Reshaping a nanobody against archaeal ribonuclease P protein component 4

An arginine on a helix of the target, archaeal ribonuclease P protein component 4, lay among the loops of the starting nanobody, which met it with acidic side chains, backbone hydrogen bonds and nonpolar packing. All structures and outcomes described here were computed, and none was measured in an experiment.

Target sequence: MRRGNKPGFLLQVVRERISILFQLAEKELKTHPDRARRYISLARKLGMKYNVRFPRRLKRRFCKKCGILWIPGYNLKVRLNSRRKVMEYRCECGVVRGFPLHPRIQKEIVG

Starting nanobody (VHH): QVQLVESGGGMVQPGGSLRLSCAASGFTYYFDESSWVRRAPGKGPEWVSYIFDYYGETIYADSVKGRFTISRDNAKNTLYLQMNSLKPEDTALYYCAREGDNIFEDKYYWGQGTQVTVSS

Folding the sequences together gives this model.
């Protein structure tokens, strides 16, 4: 038996659950960091299970290596690298990631 | 419908101060980051300052560090840029930009900009 004719409805429910898990991780991060990691882990598993791709905005919210939710100024040092036009993210665990400065804003303001 | 409206620009002498405002409508209070971007005549955009949501961490470009302060009032859904010790090189069209409410969208919104002119 097929469940519904609207894969978009299922996708919407899964996205909502992932959003809730990120909110729970944020609430619990300071008092229960291990629980916050578990919420992020579950969100990633839901994304894989239902083929829900994380956009760049969401990928900038957690460490792929240690699984912690990133909060700038708390467990993440953020630095603007003007020469390379990137935002440098340094996790407490030691991982460093670079993310491009908002390329859509740059294109539309210039154009 | 979402909208951002910048205001508070004007003409000011070097060393003066201005406070820019960015009134947001159609957004909830939760968002990941907001920023001020400026575009000087004949130049590309320069990211001036960021404020990250929830915990309020701030970042500044080196050119404005110590002179500019980004802040927000979540009750009024308004972003601010306090600009002190203004220099002629700060002359630009200033835009506020912020992410939308949906974390599954890579959308940014910005207003029409407010002009800041610093000259003798």
């Amino acid at each position: 038996m097929r469940r519904g004719n609207k894969p978009g409805f299922l996708l919407q429910v899964v996205r909502e659950r992932i959003s809730i898990l990120f909110q729970l991780a944020e609430k619990e991060l300071k008092t229960h960091p291990d629980r916050a990691r578990r919420y992020i882990s579950l969100a990633r598993k839901l994304g894989m299970k239902y083929n829900v791709r994380f956009p760049r905005r969401l990928k900038r919210r957690f460490c792929k290596k240690c699984g912690i939710l990133w909060i700038p100024g708390y467990n993440l040092k953020v630095r603007l690298n003007s020469r390379r036009k990137v935002m440098e993210y340094r996790c407490e665990c030691g991982v460093v990631r670079g993310f491009p400065l908002h390329p859509r804003i740059q294109k539309e303001i210039v154009g | 419908q979402v909208q951002l409206v910048e205001s508070g620009g004007g003409m000011v002498q070097p060393g003066g101060s201005l406070r820019l405002s960015c009134a947001a409508s159609g957004f909830t209070y939760y968002f990941d980051e907001s920023s001020w971007v400026r575009r000087a005549p004949g130049k590309g955009p320069e990211w001036v300052s960021y404020i990250f949501d929830y915990y309020g961490e701030t970042i500044y470009a080196d050119s404005v560090k110590g002179r500019f302060t980004i802040s927000r009032d979540n009750a009024k859904n308004t972003l601010y840029l306090q600009m002190n010790s203004l220099k002629p090189e700060d002359t630009a069209l200033y835009y506020c930009a912020r992410e939308g409410d949906n974390i599954f969208e890579d959308k940014y919104y910005w207003g029409q900009g407010t002009q800041v002119t610093v000259s003798s």

Numbering runs sequentially along each chain and follows no antibody scheme. That arginine, Arg57, and its neighbor Arg60 formed salt bridges with acids in the binder's CDR1 and CDR3 loops. CDR2 covered the surface around target Pro72 and Val78, while the framework met the helix near the target's C terminus. Each variant was made from the baseline, the best design up to that point, and compared with it.

Phe104Met/Asp106Tyr, in CDR3, greatly reduced predicted binding. The binder's Phe104 had nestled among target Arg15, Ile18, Val52 and Leu58, and its Asp106 had hydrogen-bonded to the backbone of target Arg56 and Arg57. The variant could not be placed reliably on the target, so its contacts were unknown, and neither replacement could be blamed alone.

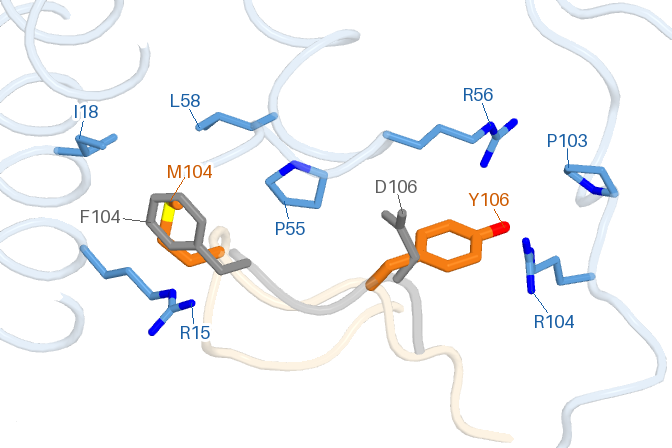
Phe104Met/Asp106Tyr near target Arg15, Ile18, Arg56 and Leu58, with old side chains gray, new ones orange and target residues blue. Each close-up shows one of several predicted models, with close polar atoms joined by dashes; the text counts only contacts that most of the models share.

Phe31Trp/Tyr54Leu left predicted binding about unchanged. In CDR2, leucine gave up the tyrosine's contact with target Glu26, while in CDR1 tryptophan reached that same glutamate from a previously idle position. One contact may have offset the other, and the baseline stayed.

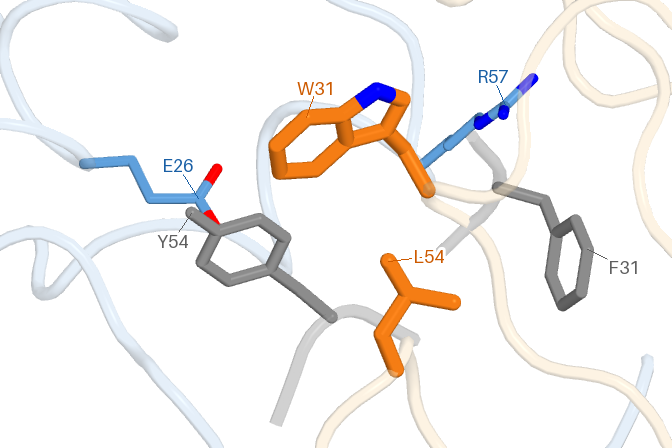
Phe31Trp/Tyr54Leu with target Glu26 and Arg57.

Glu33Asp/Asn102Asp came out behind in the prediction. The shorter acid at CDR1 position 33 lost the salt bridge to target Arg60, and binder Tyr108 lost its hydrogen bond to that arginine. Position 102 kept its backbone bond to target Arg57. A looser hold on Arg60 may have contributed in this setting, but the pair did not show that either replacement was harmful by itself.

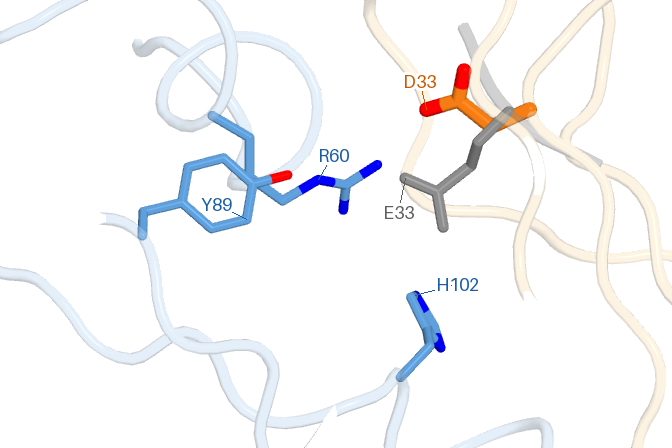
Glu33Asp with target Arg60, Tyr89 and His102.

The calculation was indifferent to Ile103Glu, which was not kept. This CDR3 isoleucine had rested against target Ser19, Arg57 and Leu58. Glutamate stayed against Arg57, left Leu58 and hydrogen-bonded to Ser19, apparently an even trade of nonpolar contact for polar.

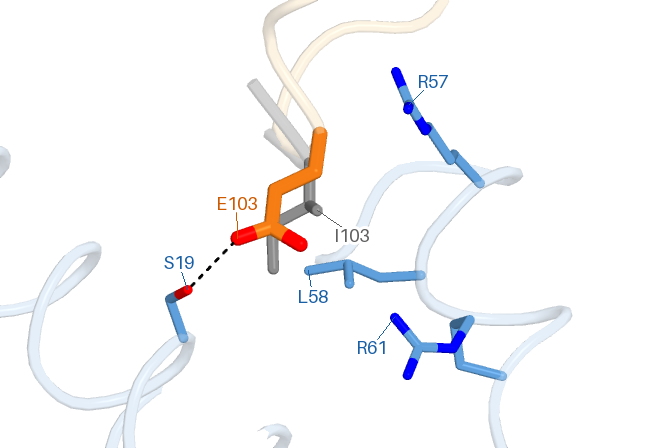
Ile103Glu among target Ser19, Arg57 and Leu58.

Asp106Ile was predicted to diminish binding. Isoleucine leaned on target Arg57, but a hydrocarbon side chain cannot accept the hydrogen bonds that aspartate had made with the backbone of Arg56 and Arg57. Their loss probably outweighed gains elsewhere, including new bonds from binder Tyr55 to target Glu26 and Arg61.

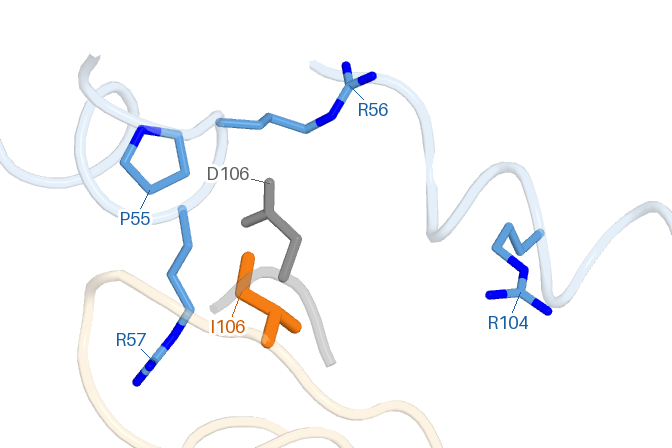
Asp106Ile beside target Pro55, Arg56 and Arg57.

Tyr108Gln scored level with the baseline and was set aside. The CDR3 tyrosine had hydrogen-bonded to target Arg60 and lain against His102 and Ile105, whereas glutamine only grazed target Arg104 and Gln106. New contacts from framework Trp47 and Trp110 to target Pro103 may have compensated.

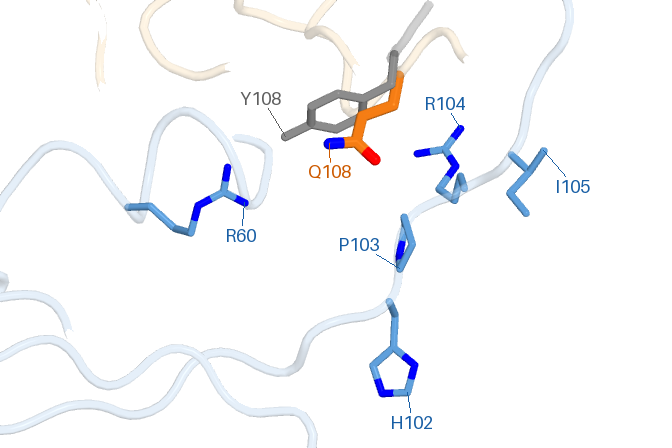
Tyr108Gln with target Arg60, His102 and Ile105.

Glu57Tyr, in CDR2, improved predicted binding and became the baseline. Like the glutamate, tyrosine lay against the target loop at Pro72 and Gly73, but it also reached Val78 in the neighboring strand and hydrogen-bonded to its backbone. Tyrosine offers both a ring for nonpolar packing and a hydroxyl for an exposed peptide group, which probably suited this surface.

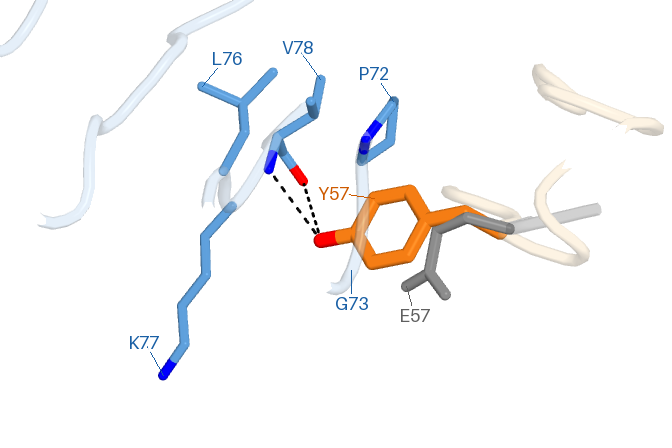
Glu57Tyr with target Pro72, Gly73 and Val78.

Tyr30Ala/Tyr108Ser made no appreciable difference to the prediction. CDR1 position 30 had no lasting contact before or after. Serine at 108 surrendered the ring's packing on target His102 and Ile105, and binder Glu99 let go of target Arg57. These contacts seemed dispensable here, but the baseline was retained.

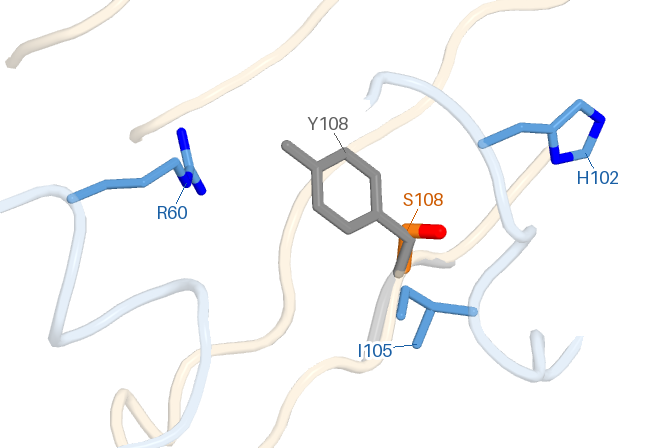
Tyr108Ser with target Arg60, His102 and Ile105.

With Lys107Glu, predicted binding held steady, as did the baseline. The CDR3 lysine had made no stable contact, and glutamate merely brushed target Gln106. Binder Glu105 gained a salt bridge to target Arg15, yet more negative charge brought no clear benefit, even at this arginine-rich site.

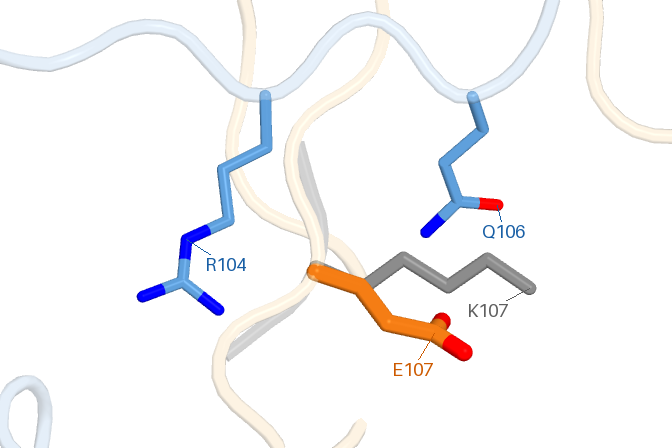
Lys107Glu near target Arg104 and Gln106.

Glu33Asp/Glu99Phe came out about even in the prediction and was not adopted. Both binder positions lost their salt bridges to target Arg60, and phenylalanine at 99 kept only the packing on Arg57, without the charge pairing. An aromatic ring can sit favorably against arginine, but the contacts did not fully explain why so much could be lost so cheaply.

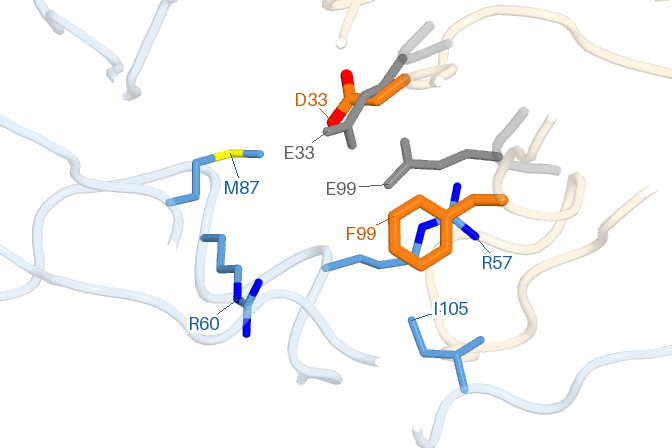
Glu33Asp/Glu99Phe with target Arg57 and Arg60.

Phe31Asn was neither favored nor disfavored by the calculation. In this baseline the CDR1 phenylalanine touched target Arg61, while asparagine found no regular partner. That contact was presumably peripheral, and the phenylalanine stayed.

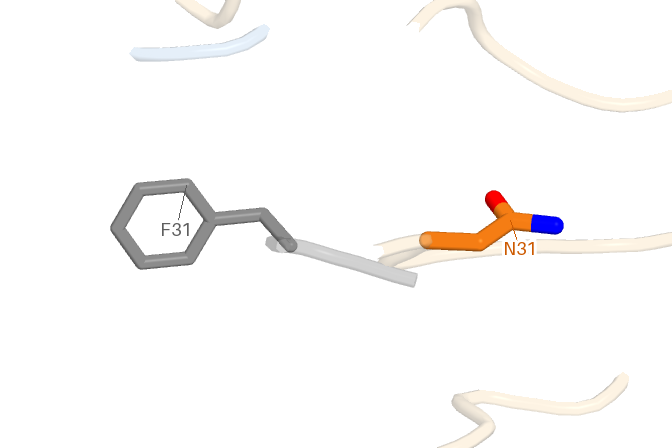
Phe31Asn, with the old binder laid onto the new pose and no target residue close enough to draw.

Tyr30Ser/Asn102Asp scored alongside the baseline without displacing it. Binder position 30 remained out of steady contact, and position 102 still bonded to target Arg57 through its backbone, an interaction available to asparagine and aspartate alike.

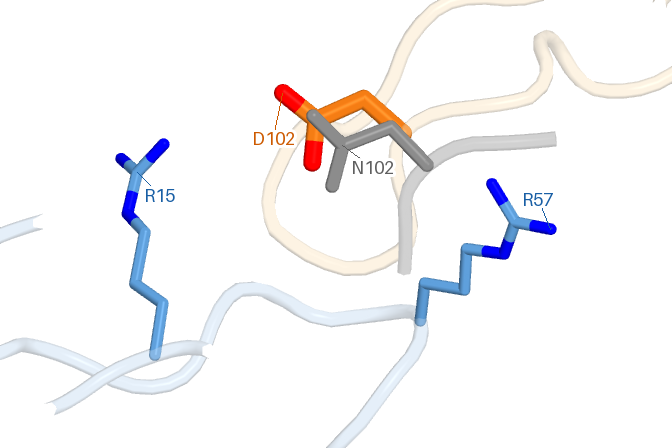
Asn102Asp with target Arg15 and Arg57.

Ile59Trp fell far behind in the prediction. The CDR2 isoleucine had fitted against Val78, Leu80 and Met87, a nonpolar patch on the target's strands. With tryptophan, no trustworthy arrangement of the complex emerged. The likeliest reading is that the large, rigid indole did not fit where the compact isoleucine had.

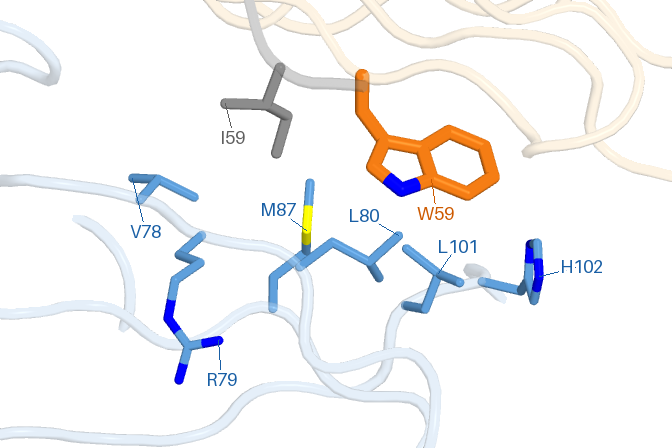
Ile59Trp with target Val78, Leu80 and Met87.

Tyr54Lys/Phe104Trp was predicted to boost binding, and both replacements joined the baseline. In CDR2, lysine turned simple packing on target Glu26 into a salt bridge. In CDR3, tryptophan kept the phenylalanine's contacts with target Arg15, Ile18, Val52 and Leu58, extended to Pro55 and hydrogen-bonded to Ser19, while binder Ile103 and Asp106 shed some packing. The charge pair and the broader ring with its NH donor were both plausible sources of the gain, and their shares could not be separated.

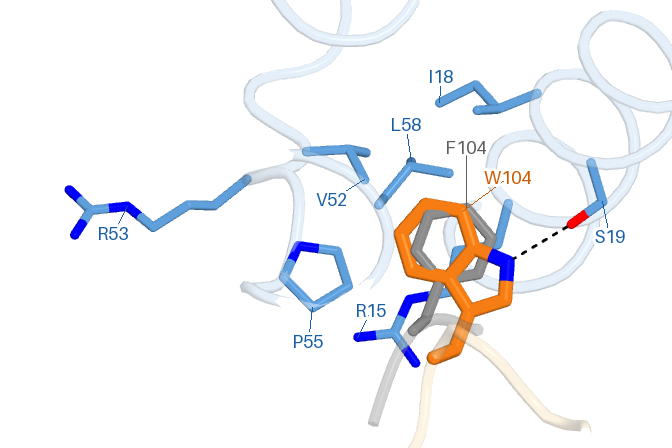
Phe104Trp among target Arg15, Ile18, Ser19, Val52, Pro55 and Leu58.

Predicted binding was essentially unchanged by Asn102Asp/Tyr108Thr, which was not carried forward. The aspartate lost the backbone bond to target Arg57, and threonine left target His102 and Ile105 for a glancing contact with Arg56. Binder Asp106 settled back against target Pro55 and Arg56, perhaps making up the difference.

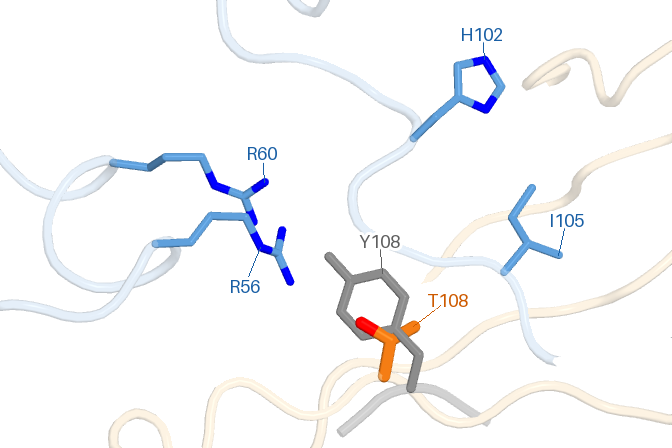
Tyr108Thr with target Arg56, His102 and Ile105.

Gly100Thr/Trp104Met roughly tied with the baseline in the calculation and was passed over. Threonine preserved the backbone bond to target Arg57. Methionine still touched target Arg15, Ile18 and Leu58 but lost Val52, Pro55 and the bond to Ser19, while binder Ile103 gained target Phe22. An aromatic ring at 104 was therefore not indispensable in this context, a caution against blaming methionine alone for the result of Phe104Met/Asp106Tyr.

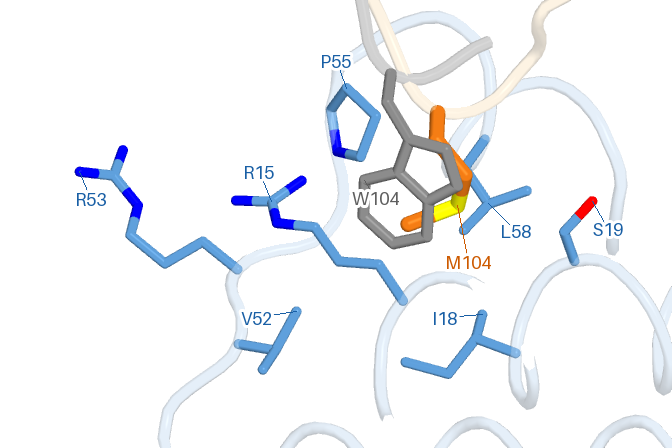
Trp104Met among target Arg15, Ile18, Ser19 and Leu58.

Tyr55Glu/Ile103Leu had little effect on predicted binding, so the baseline stood. The CDR2 glutamate retained contact with target Pro72 but lost the tyrosine's hold on Glu26 and Ile71. Leucine covered target Arg57 and Leu58 as isoleucine had. Why the CDR2 losses were tolerated was not evident from the contacts.

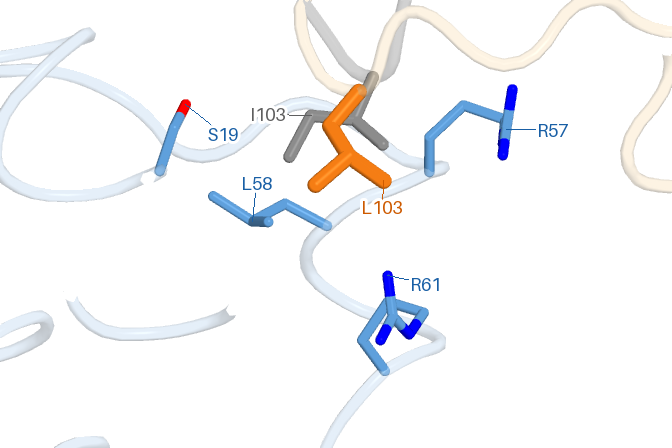
Ile103Leu beside target Arg57 and Leu58.

Gly100Ser was neutral in the prediction and was not retained. The hydrogen bond from this CDR3 position to target Arg57 used the binder's backbone and survived, so a small side chain apparently fitted without adding anything.

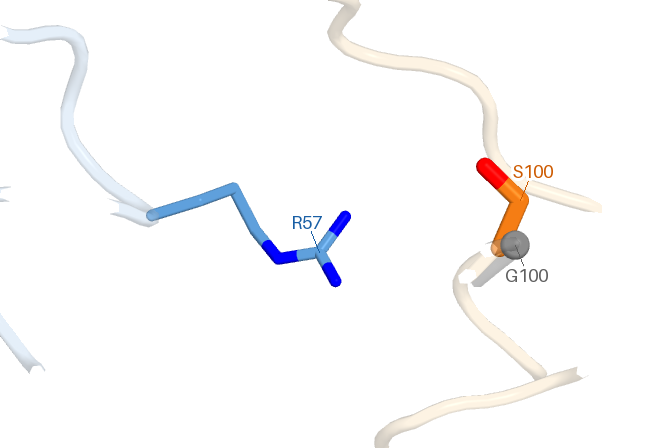
Gly100Ser beside target Arg57.

Asp32Ser scored about the same as the baseline, which remained in place. Serine lost the CDR1 salt bridge to target Arg57, but binder Asp106 regained a hydrogen bond to that residue's backbone, along with packing on target Pro55 and Arg56. The network around the arginine seemed able to rearrange at little cost.

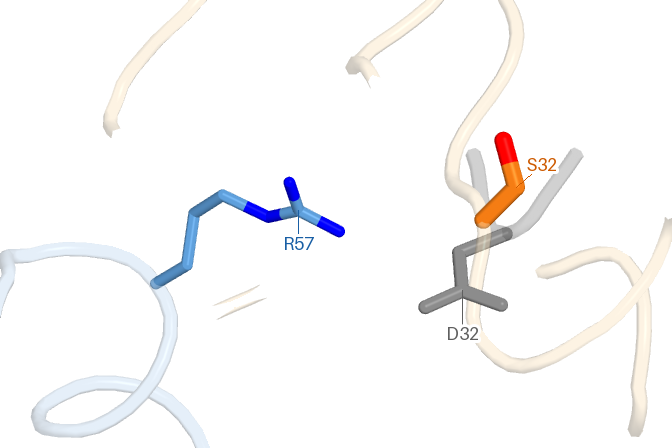
Asp32Ser beside target Arg57.

The best design overall carried Tyr54Lys/Glu57Tyr/Phe104Trp. It came out far ahead of the starting nanobody in the prediction, with a confidently modelled interface.

Final sequence: QVQLVESGGGMVQPGGSLRLSCAASGFTYYFDESSWVRRAPGKGPEWVSYIFDKYGYTIYADSVKGRFTISRDNAKNTLYLQMNSLKPEDTALYYCAREGDNIWEDKYYWGQGTQVTVSS

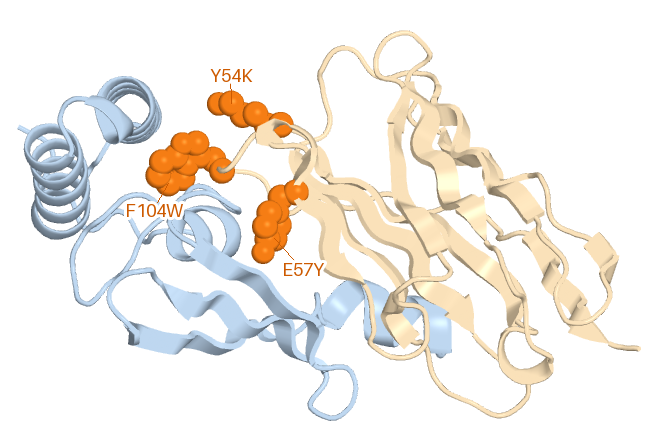
The whole final complex, with the target pale blue, the binder pale orange and the side chains of Tyr54Lys/Glu57Tyr/Phe104Trp as orange spheres.

For this target, the predictions favored side chains that combined nonpolar packing with a well-placed polar group. In CDR2, that meant tyrosine at 57 against target Pro72, Gly73 and Val78, beside a compact isoleucine at 59 on the patch around target Leu80 and Met87. Lysine at 54, facing target Glu26, and tryptophan at 104, in the pocket by target Ile18, Ser19 and Leu58, were favored as a pair. Aspartate was preferred at binder position 106, and framework residues including Trp47 and Trp110 completed the interface along the target's C-terminal helix.

Acids at binder positions 32, 33 and 99 engaged target Arg57 and Arg60, although individual salt bridges could be lost, and positions 30, 31, 100, 103, 107 and 108 accepted the replacements tried without clear gain. The predictions argued against tryptophan at 59, against exchanging Asp106 for a bulky hydrophobic or aromatic residue, and against combining aspartates at 33 and 102.